The target is profilin: MSWQSYVDNLMADGSCQDAAIVGYTDAKYVWASSEGGTFSGITADEIDVIVGKDREAFFTNGLTLGKKKCSVIRDSLPLDGDWTMDIRTKSQGGEPTYNVSVGRAGKVLVLVMGKEGTHGGQLNKKAFSMAEYLRRAGY

The starting binder is a nanobody, numbered sequentially along its chain: QLQLVESGGGLVQAGGSMRLSCAASGFSRIDGMGWHRQAPGKQRELVAKIFAIFTMYDDSVKGRFTISRDNTKNTVYLQMNSLKVEDTAVYYCAAEVPEGGELITYWGQGTQVTVSS

The predicted pose of the binder on its target:
């Protein structure tokens, strides 16, 4: 079973345009992602912002994912039992905005980006559920 | 005490269908259930599994096989359609059980599926 298989599984119902499994401990980089998607460009510095102790600055300044500018909508990533963060891409040049959810396991983050109109709650549940499974599996 | 009991295997013609069942007993919690197969001279490989809100399939069976679960009975099923000779293998039920902070896989004894041309 490859990490790409988990990404493919996250993408399978057609609700997402991008998905990734990203290490945030020793192996701090993208382990697998959708080919040609935004998440493939996520950097170690961007991962550090997501998992960092400063949980305030990104509400004011935003953050980036693969250099895509985003707003943080809700942060429960440090909260035991939730381990999720909700993010929205910023529009540049009139393009749609897209919802993103992050789920935190023990060693990896699960990221999903919805297609236009995909509900944030649906994405949050998907990220949470995959991260919870991977956490129990030792990741 | 912990048991996984497969049933439903046998001989079937290519293009045919077959349904496997696996009943789990004695487990207090199962985080995932699924099917693996092992053809002669090959390594055991995942066919399909259910975990959390997800199902996962090997590429070779996508669109032909469907996994389902009866949560009230801790039973998993594999509906196999459009069977091919290359699907011939021993099919093993697997249960993923949380123990000591990691998932441990328990295996059934296996059931033979033979697809004839």
């Amino acid at each position: 079973m490859s990490w790409q298989s988990y990404v493919d599984n996250l993408m399978a119902d057609g609700s997402c345009q991008d998905a990734a499994i990203v290490g945030y401990t020793d192996a701090k980089y993208v382990w697998a992602s959708s080919e040609g998607g935004t998440f493939s460009g996520i950097t170690a510095d961007e991962i550090d912002v997501i998992v960092g102790k400063d949980r305030e600055a990104f509400f004011t300044n935003g953050l980036t994912l693969g250099k895509k500018k985003c707003s943080v909508i809700r942060d429960s990533l440090p909260l035991d039992g939730d381990w999720t963060m909700d993010i929205r891409t910023k529009s540049q040049g009139g393009e749609p905005t897209y919802n993103v959810s992050v789920g935190r396991a023990g060693k990896v983050l699960v990221l999903v980006m919805g297609k236009e109109g995909t509900h944030g709650g649906q994405l949050n549940k998907k990220a949470f559920s995959m991260a919870e499974y991977l956490r129990r599996a030792g990741y | 005490q912990l048991q996984l009991v497969e049933s439903g295997g046998g001989l079937v013609q290519a293009g045919g269908s077959m349904r496997l069942s696996c009943a789990a007993s004695g487990f207090s919690r199962i985080d995932g259930m699924g099917w693996h197969r092992q053809a002669p001279g090959k390594q055991r490989e995942l066919v399909a599994k259910i975990f959390a809100i997800f199902t996962m399939y090997d590429d070779s069976v996508k669109g032909r096989f469907t996994i389902s679960r009866d949560n009230t009975k801790n039973t998993v099923y594999l509906q196999m359609n459009s069977l091919k000779v290359e699907d011939t293998a021993v099919y093993y039920c697997a249960a993923e059980v949380p123990e000591g902070g990691e998932l441990i896989t328990y295996w059934g004894q296996g059931t033979q599926v033979t697809v004839s041309s």

All structures here are predictions, and every binding outcome is computed from them rather than measured.

## Step 1: E96W/P98L/E99R

From what the model says, E96W/P98L/E99R likely diminishes binding greatly. In the binder's CDR3, Glu96 hydrogen-bonds to target Tyr133, while Pro98 and Glu99 make no consistent contact. The variant cannot be placed reliably on profilin. Replacing a hydrogen-bonding carboxylate with a bulky indole is a plausible cause, though the other mutations may contribute. The starting design remains the incumbent, the best so far.

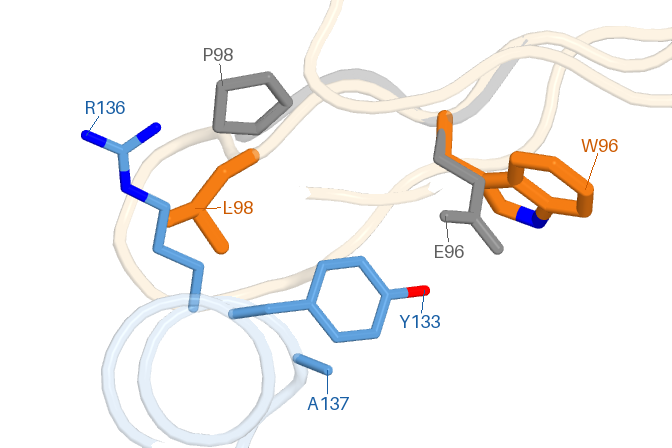
P98L and E96W laid onto the earlier pose near target Tyr133, Arg136 and Ala137, with old side chains gray, new ones orange and target residues blue. In every panel, a dashed line is a polar contact in that particular model; some don't hold up in repeat predictions, and the text doesn't count them.

## Step 2: F54S/M56I/E102D

F54S/M56I/E102D is predicted to be strongly unfavorable for binding. In CDR2, binder Phe54 rests against target Asn9, Leu10, Lys126, Ser129 and Met130, and binder Met56 covers target Met1, Ser5, Tyr6 and Asn9. Glu102 in CDR3 only grazes target Arg136. Serine cannot fill the space of a phenyl ring, which may be why no dependable complex emerges. The mutations are dropped.

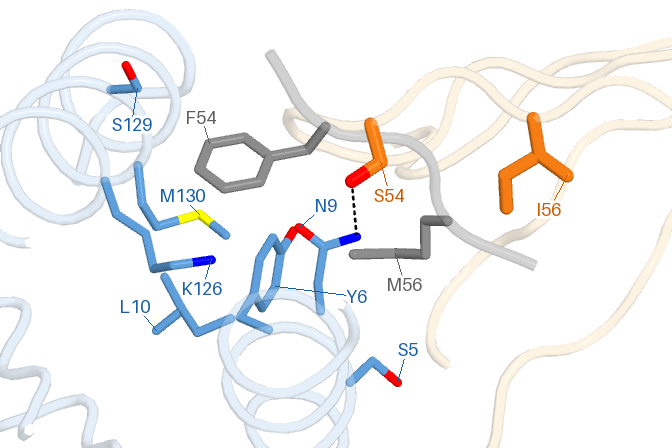
F54S and M56I beside target Ser5, Tyr6, Asn9, Leu10, Lys126, Ser129 and Met130.

## Step 3: K49F/G101D

With K49F/G101D, the binder is expected to hold the target far less firmly. Lys49 in CDR2 hydrogen-bonds to target Tyr133, which a phenylalanine side chain cannot do. Gly101 in CDR3 brushes target Arg136, and aspartate might restrict the loop there. The variant's placement is uncertain, so both explanations are inferences. The incumbent stands.

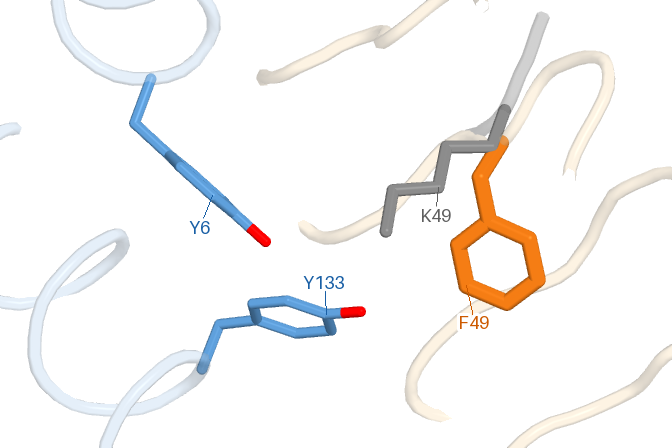
K49F near target Tyr6 and Tyr133.

## Step 4: D31W/F51I/E96F

According to the model, D31W/F51I/E96F likely weakens binding sharply. Asp31 in CDR1 forms a salt bridge with target Arg136, Phe51 in CDR2 lies against target Tyr6, Met130 and Tyr133, and binder Glu96 bonds to that same Tyr133. Removing both carboxylates and the Phe51 ring probably undermines several neighboring interactions at once. The variant has no trustworthy pose and is discarded.

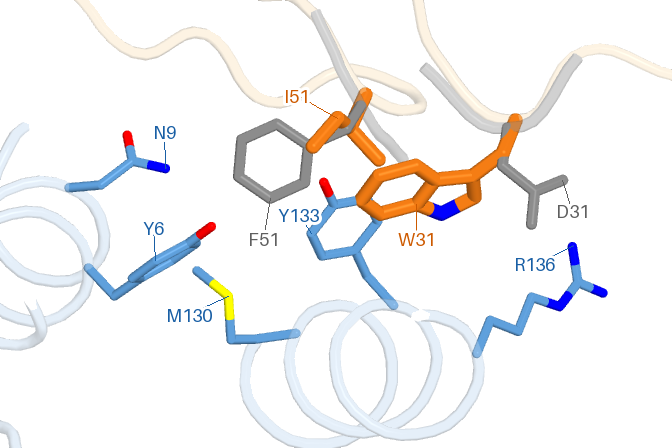
D31W and F51I superimposed on the earlier pose, with target Tyr6, Met130, Tyr133 and Arg136.

## Step 5: G32A/M56F/E102K

G32A/M56F/E102K is computed to be favorable for binding. Ala32 in CDR1 lightly touches target Tyr133, where glycine had no stable contact. Binder Phe56 keeps target Met1 and Ser5 but gives up Tyr6 and Asn9, while binder Phe51 now reaches target Met1 too. Binder Lys102, like the glutamate before it, only skims target Arg136.

Aromatic packing around profilin's N-terminal methionine may account for the gain, but no single mutation can take the credit. This variant becomes the incumbent.

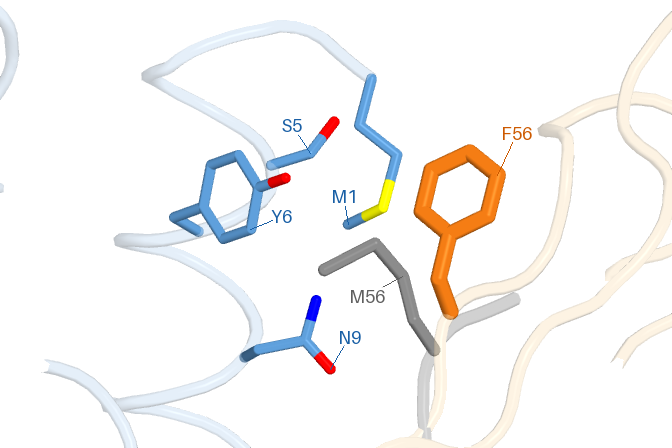
M56F beside target Met1, Ser5, Tyr6 and Asn9.

## Step 6: K49I/F51T/F56V

With K49I/F51T/F56V, the modelled binder holds the target much less firmly. These CDR2 mutations remove the amine that bonds to target Tyr133 and both rings that meet target Met1. Short, branched side chains probably cannot reach as far or cover as much surface, and the model finds no convincing arrangement for them. None is kept.

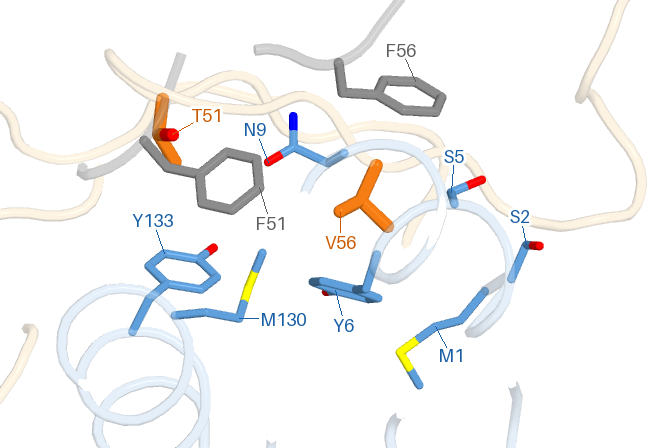
F51T and F56V facing target Met1, Ser5, Tyr6, Met130 and Tyr133.

## Step 7: A52L/F56Y/T105D

The model suggests that A52L/F56Y/T105D greatly diminishes binding. In the incumbent, Ala52 just reaches target Ser129, binder Phe56 sits on target Met1 and Ser5, and Thr105 in CDR3 has no regular partner. Leucine may be too large for position 52, but without a reliable pose its effect cannot be separated from those of the added hydroxyl and charge. The incumbent is unchanged.

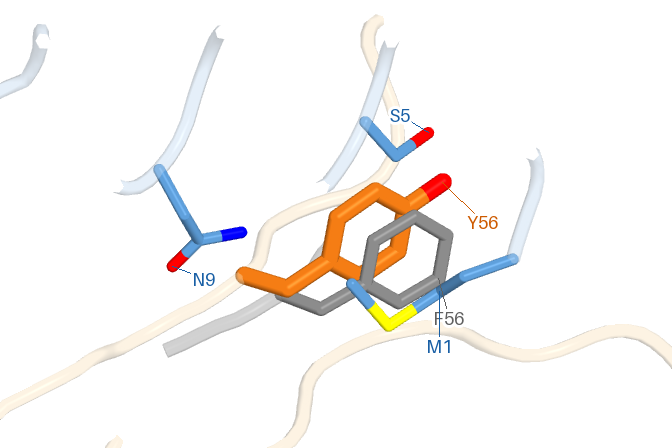
F56Y near target Met1, Ser5 and Asn9.

## Step 8: A52S/I104V

A52S/I104V is favorable for predicted binding. Binder Ser52 grazes target Ser129 as alanine did, and position 104 in CDR3 makes no lasting contact as either isoleucine or valine. The contacts do not explain the gain. Both conservative mutations pass into the new incumbent.

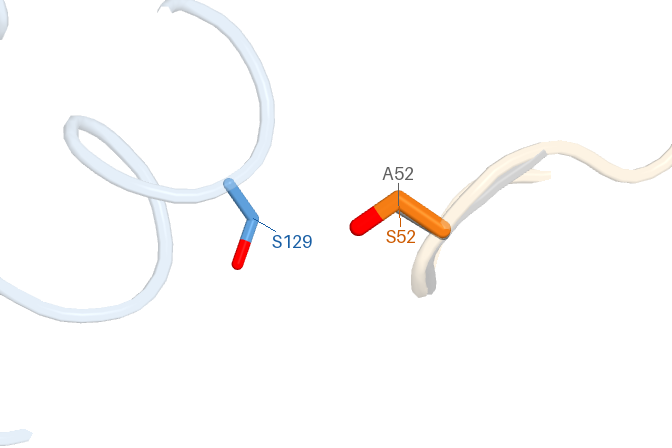
A52S next to target Ser129.

## Step 9: R29W/E96F

With R29W/E96F, the binder is predicted to grip the target far less firmly. Arg29 in CDR1 lies against target Arg136 despite their like charges, and tryptophan removes that repulsion but scarcely makes contact. Binder Phe96 loses the hydrogen bond to target Tyr133 and finds no other partner.

Elsewhere, binder Phe56 gains target Tyr6 and Asn9, while binder Phe51 and Ile53 lose target Met1 and Ser129, respectively. The new rings seem to offer little in exchange for the lost polar bond, and the incumbent stays.

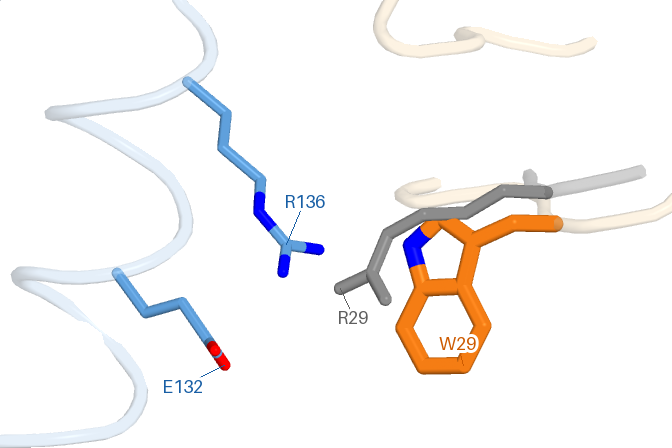
R29W with target Glu132 and Arg136.

## Step 10: F51Y/S52M/I53L

From what the model says, F51Y/S52M/I53L likely reduces binding by a wide margin. Binder Tyr51 hydrogen-bonds to target Glu132 and the Ser129 backbone and still meets Tyr133, but leaves Met1, Tyr6 and Met130. Binder Met52 settles on target Ser129 as binder Leu53 disengages, and binder Phe56 trades target Ser5 for Tyr6.

New hydrogen bonds need not repay lost hydrophobic packing, since polar groups must give up water to form them. That may be the cost here, and the variant is set aside.

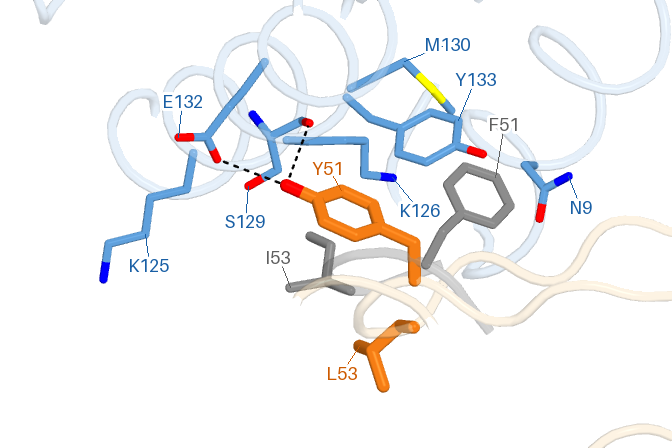
F51Y and I53L among target Lys125, Ser129, Met130, Glu132 and Tyr133.

## Step 11: K49Y/I53Q

K49Y/I53Q is modelled as highly unfavorable for binding. Binder Tyr49 contacts target Met1 and hydrogen-bonds to Tyr6, abandoning the bond to Tyr133. Binder Gln53 only brushes target Lys126 and Ser129, where isoleucine pressed against Ser129. Binder Phe51 loses target Met1, while binder Phe56 picks up target Tyr6 and Asn9. The new contacts apparently cannot replace the old ones, and neither mutation is retained.

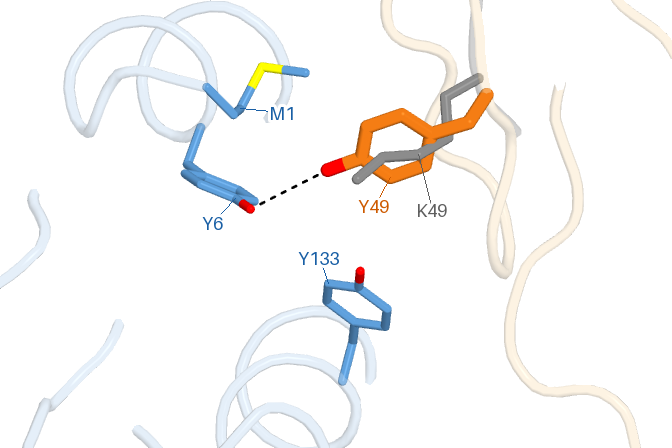
K49Y beside target Met1, Tyr6 and Tyr133.

## Step 12: T55I/E96W

With T55I/E96W, the computed hold on the target is much weaker. Thr55 in CDR2 makes a backbone hydrogen bond to target Asn9, whereas Ile55 hardly reaches it, so a side-chain change may disturb even a main-chain bond. Binder Trp96 loses the bond to target Tyr133 and has no consistent contact. Every variant with an aromatic residue at 96 has fared poorly, though always alongside other mutations. The incumbent remains.

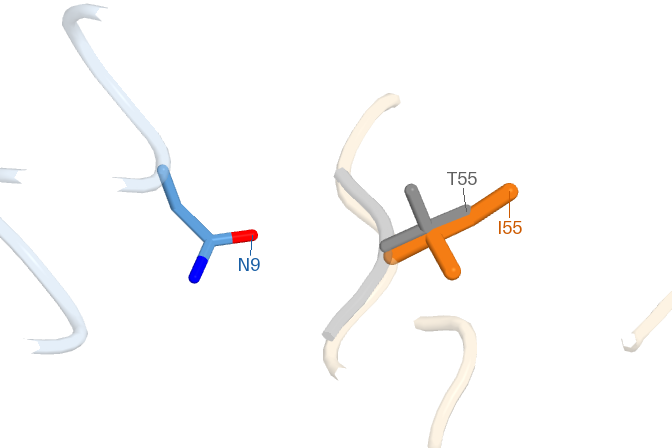
T55I next to target Asn9.

## Step 13: S52F/F54Q

By the model's account, S52F/F54Q likely impairs binding severely. A large ring replaces the small binder Ser52 beside target Ser129, and polar glutamine replaces the Phe54 ring that spans target Leu10 and Met130. No reliable complex results. Crowding at 52, lost nonpolar packing at 54, or both could be responsible, and the pair is dropped.

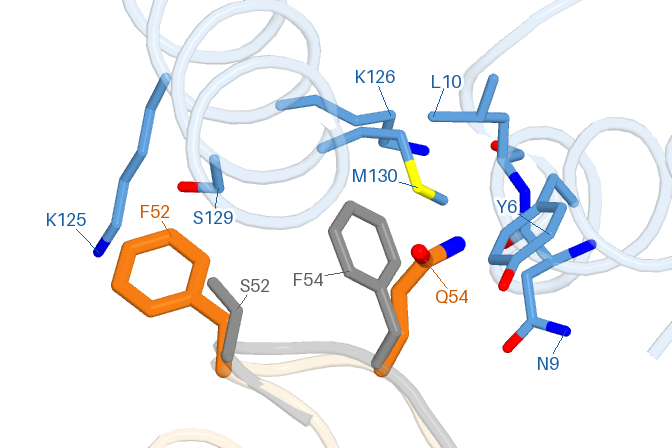
F54Q and S52F laid onto the earlier pose, near target Asn9, Leu10, Lys126, Ser129 and Met130.

## Step 14: F56Y/P98S

F56Y/P98S is predicted to be favorable for binding. Binder Tyr56 preserves the packing against target Met1 and Ser5. In CDR3, Pro98 only grazed target Arg136, but Ser98 lies against it and hydrogen-bonds to its backbone. Binder Arg29 gains a salt bridge with target Glu132, and binder Gly101 bonds backbone to backbone with target Gly138, although binder Leu103 comes off Arg136.

Removing proline's constraint may let the loop fit better, but neither mutation is tested alone. Tyrosine at 56, also present in step 7, is evidently tolerated here. Both mutations join the incumbent.

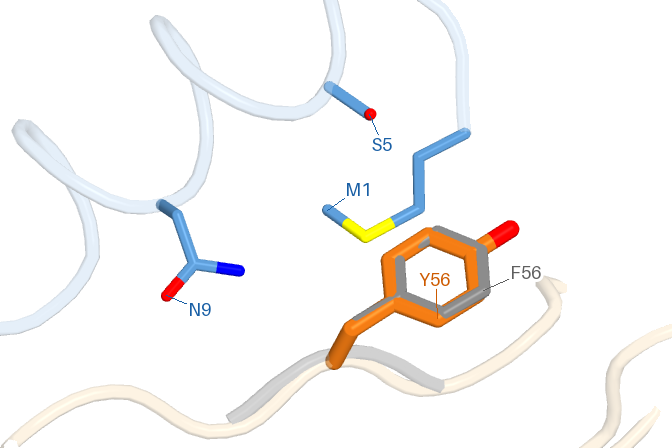
F56Y with target Met1, Ser5 and Asn9.

## Step 15: A32Y/S98Q

With A32Y/S98Q, the binder is expected to hold profilin far less firmly. Binder Tyr32 lies against target Tyr133 and Arg136, and both new side chains hydrogen-bond to Arg136. Binder Lys49 and Leu103 also gain packing, on Tyr133 and Arg136 respectively.

However, the bond to the Arg136 backbone disappears, binder Arg29 and Asp31 stop packing against that residue, and the salt bridge to target Glu132 breaks. The larger side chains may displace a network worth more than their own contacts. The incumbent is kept.

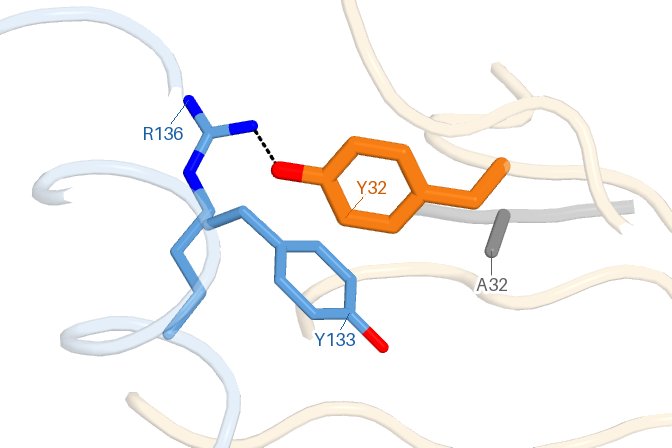
A32Y beside target Tyr133 and Arg136.

## Step 16: I53D/F54N

I53D/F54N is very unfavorable for modelled binding. Binder Asp53 forms a salt bridge with target Lys125, replacing isoleucine's packing against Lys125 and Ser129. Binder Asn54 keeps only target Asn9, losing Leu10, Lys126, Ser129 and Met130. A charge pair probably cannot compensate for so much uncovered surface, a reading that fits the other replacements of Phe54. The variant is discarded.

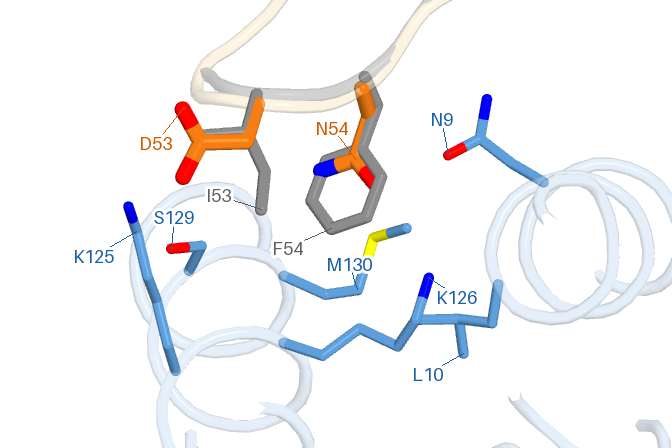
F54N and I53D among target Asn9, Leu10, Lys125, Lys126, Ser129 and Met130.

## Step 17: R29W/G101N

The model indicates that R29W/G101N likely diminishes binding greatly. Binder Trp29 rests on target Arg136 but cannot form the salt bridge with Glu132. Binder Asn101 merely skims target Arg136 and Gly138, losing the backbone hydrogen bond, perhaps because that bond needs glycine's flexibility. Either loss could matter, and the incumbent stands.

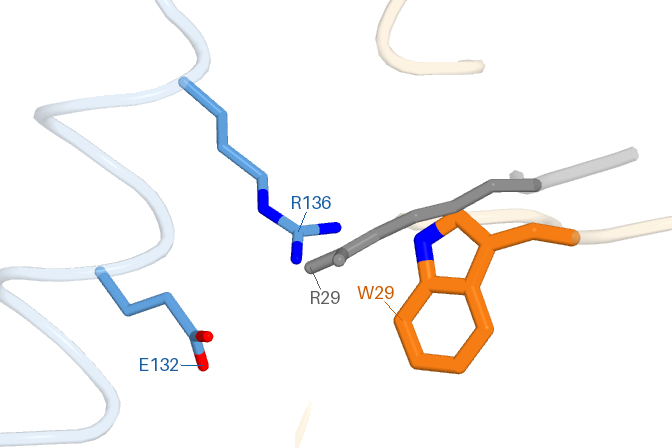
R29W near target Glu132 and Arg136.

## What profilin wants from a binder

The best design comes from step 14 and carries G32A/A52S/M56Y/P98S/E102K/I104V. Its predicted binding is far better than that of the starting design, and its interface is modelled with confidence.

Its sequence is: QLQLVESGGGLVQAGGSMRLSCAASGFSRIDAMGWHRQAPGKQRELVAKIFSIFTYYDDSVKGRFTISRDNTKNTVYLQMNSLKVEDTAVYYCAAEVSEGGKLVTYWGQGTQVTVSS

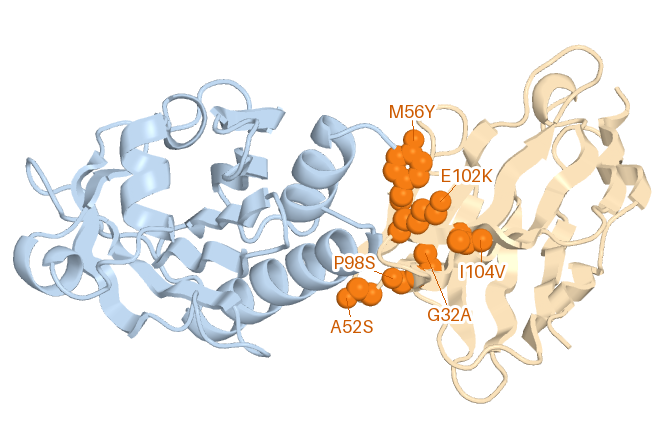
The whole final complex, with profilin pale blue, the binder pale orange and side chains that differ from the start as orange spheres.

The predictions favor a hydrophobic CDR2 laid across profilin's N-terminal and C-terminal helices. Binder Phe51 covers target Met1, Tyr6, Met130 and Tyr133, and binder Phe54 spans the surface around target Leu10 and Met130. They are flanked by a nonpolar Ile53, an aromatic residue at 56 against target Met1 and Ser5, and binder Thr55, whose backbone bonds to target Asn9.

Around this core they favor specific polar partners: binder Lys49 and Glu96 for target Tyr133, binder Asp31 for target Arg136, and binder Arg29 for target Glu132. In CDR3, the small Ser98 and Gly101 bond to the target backbone at Arg136 and Gly138, while binder Leu103 covers target Tyr133 and Ala137.

Because the mutations come in groups, preferences at single positions remain inferences. Taken together, the predictions favor keeping binder positions 32, 52, 98 and 101 small. They disfavor aromatic replacements for the charged residues at 29, 31, 49 and 96, and giving up either core phenylalanine, even in exchange for a new hydrogen bond or salt bridge.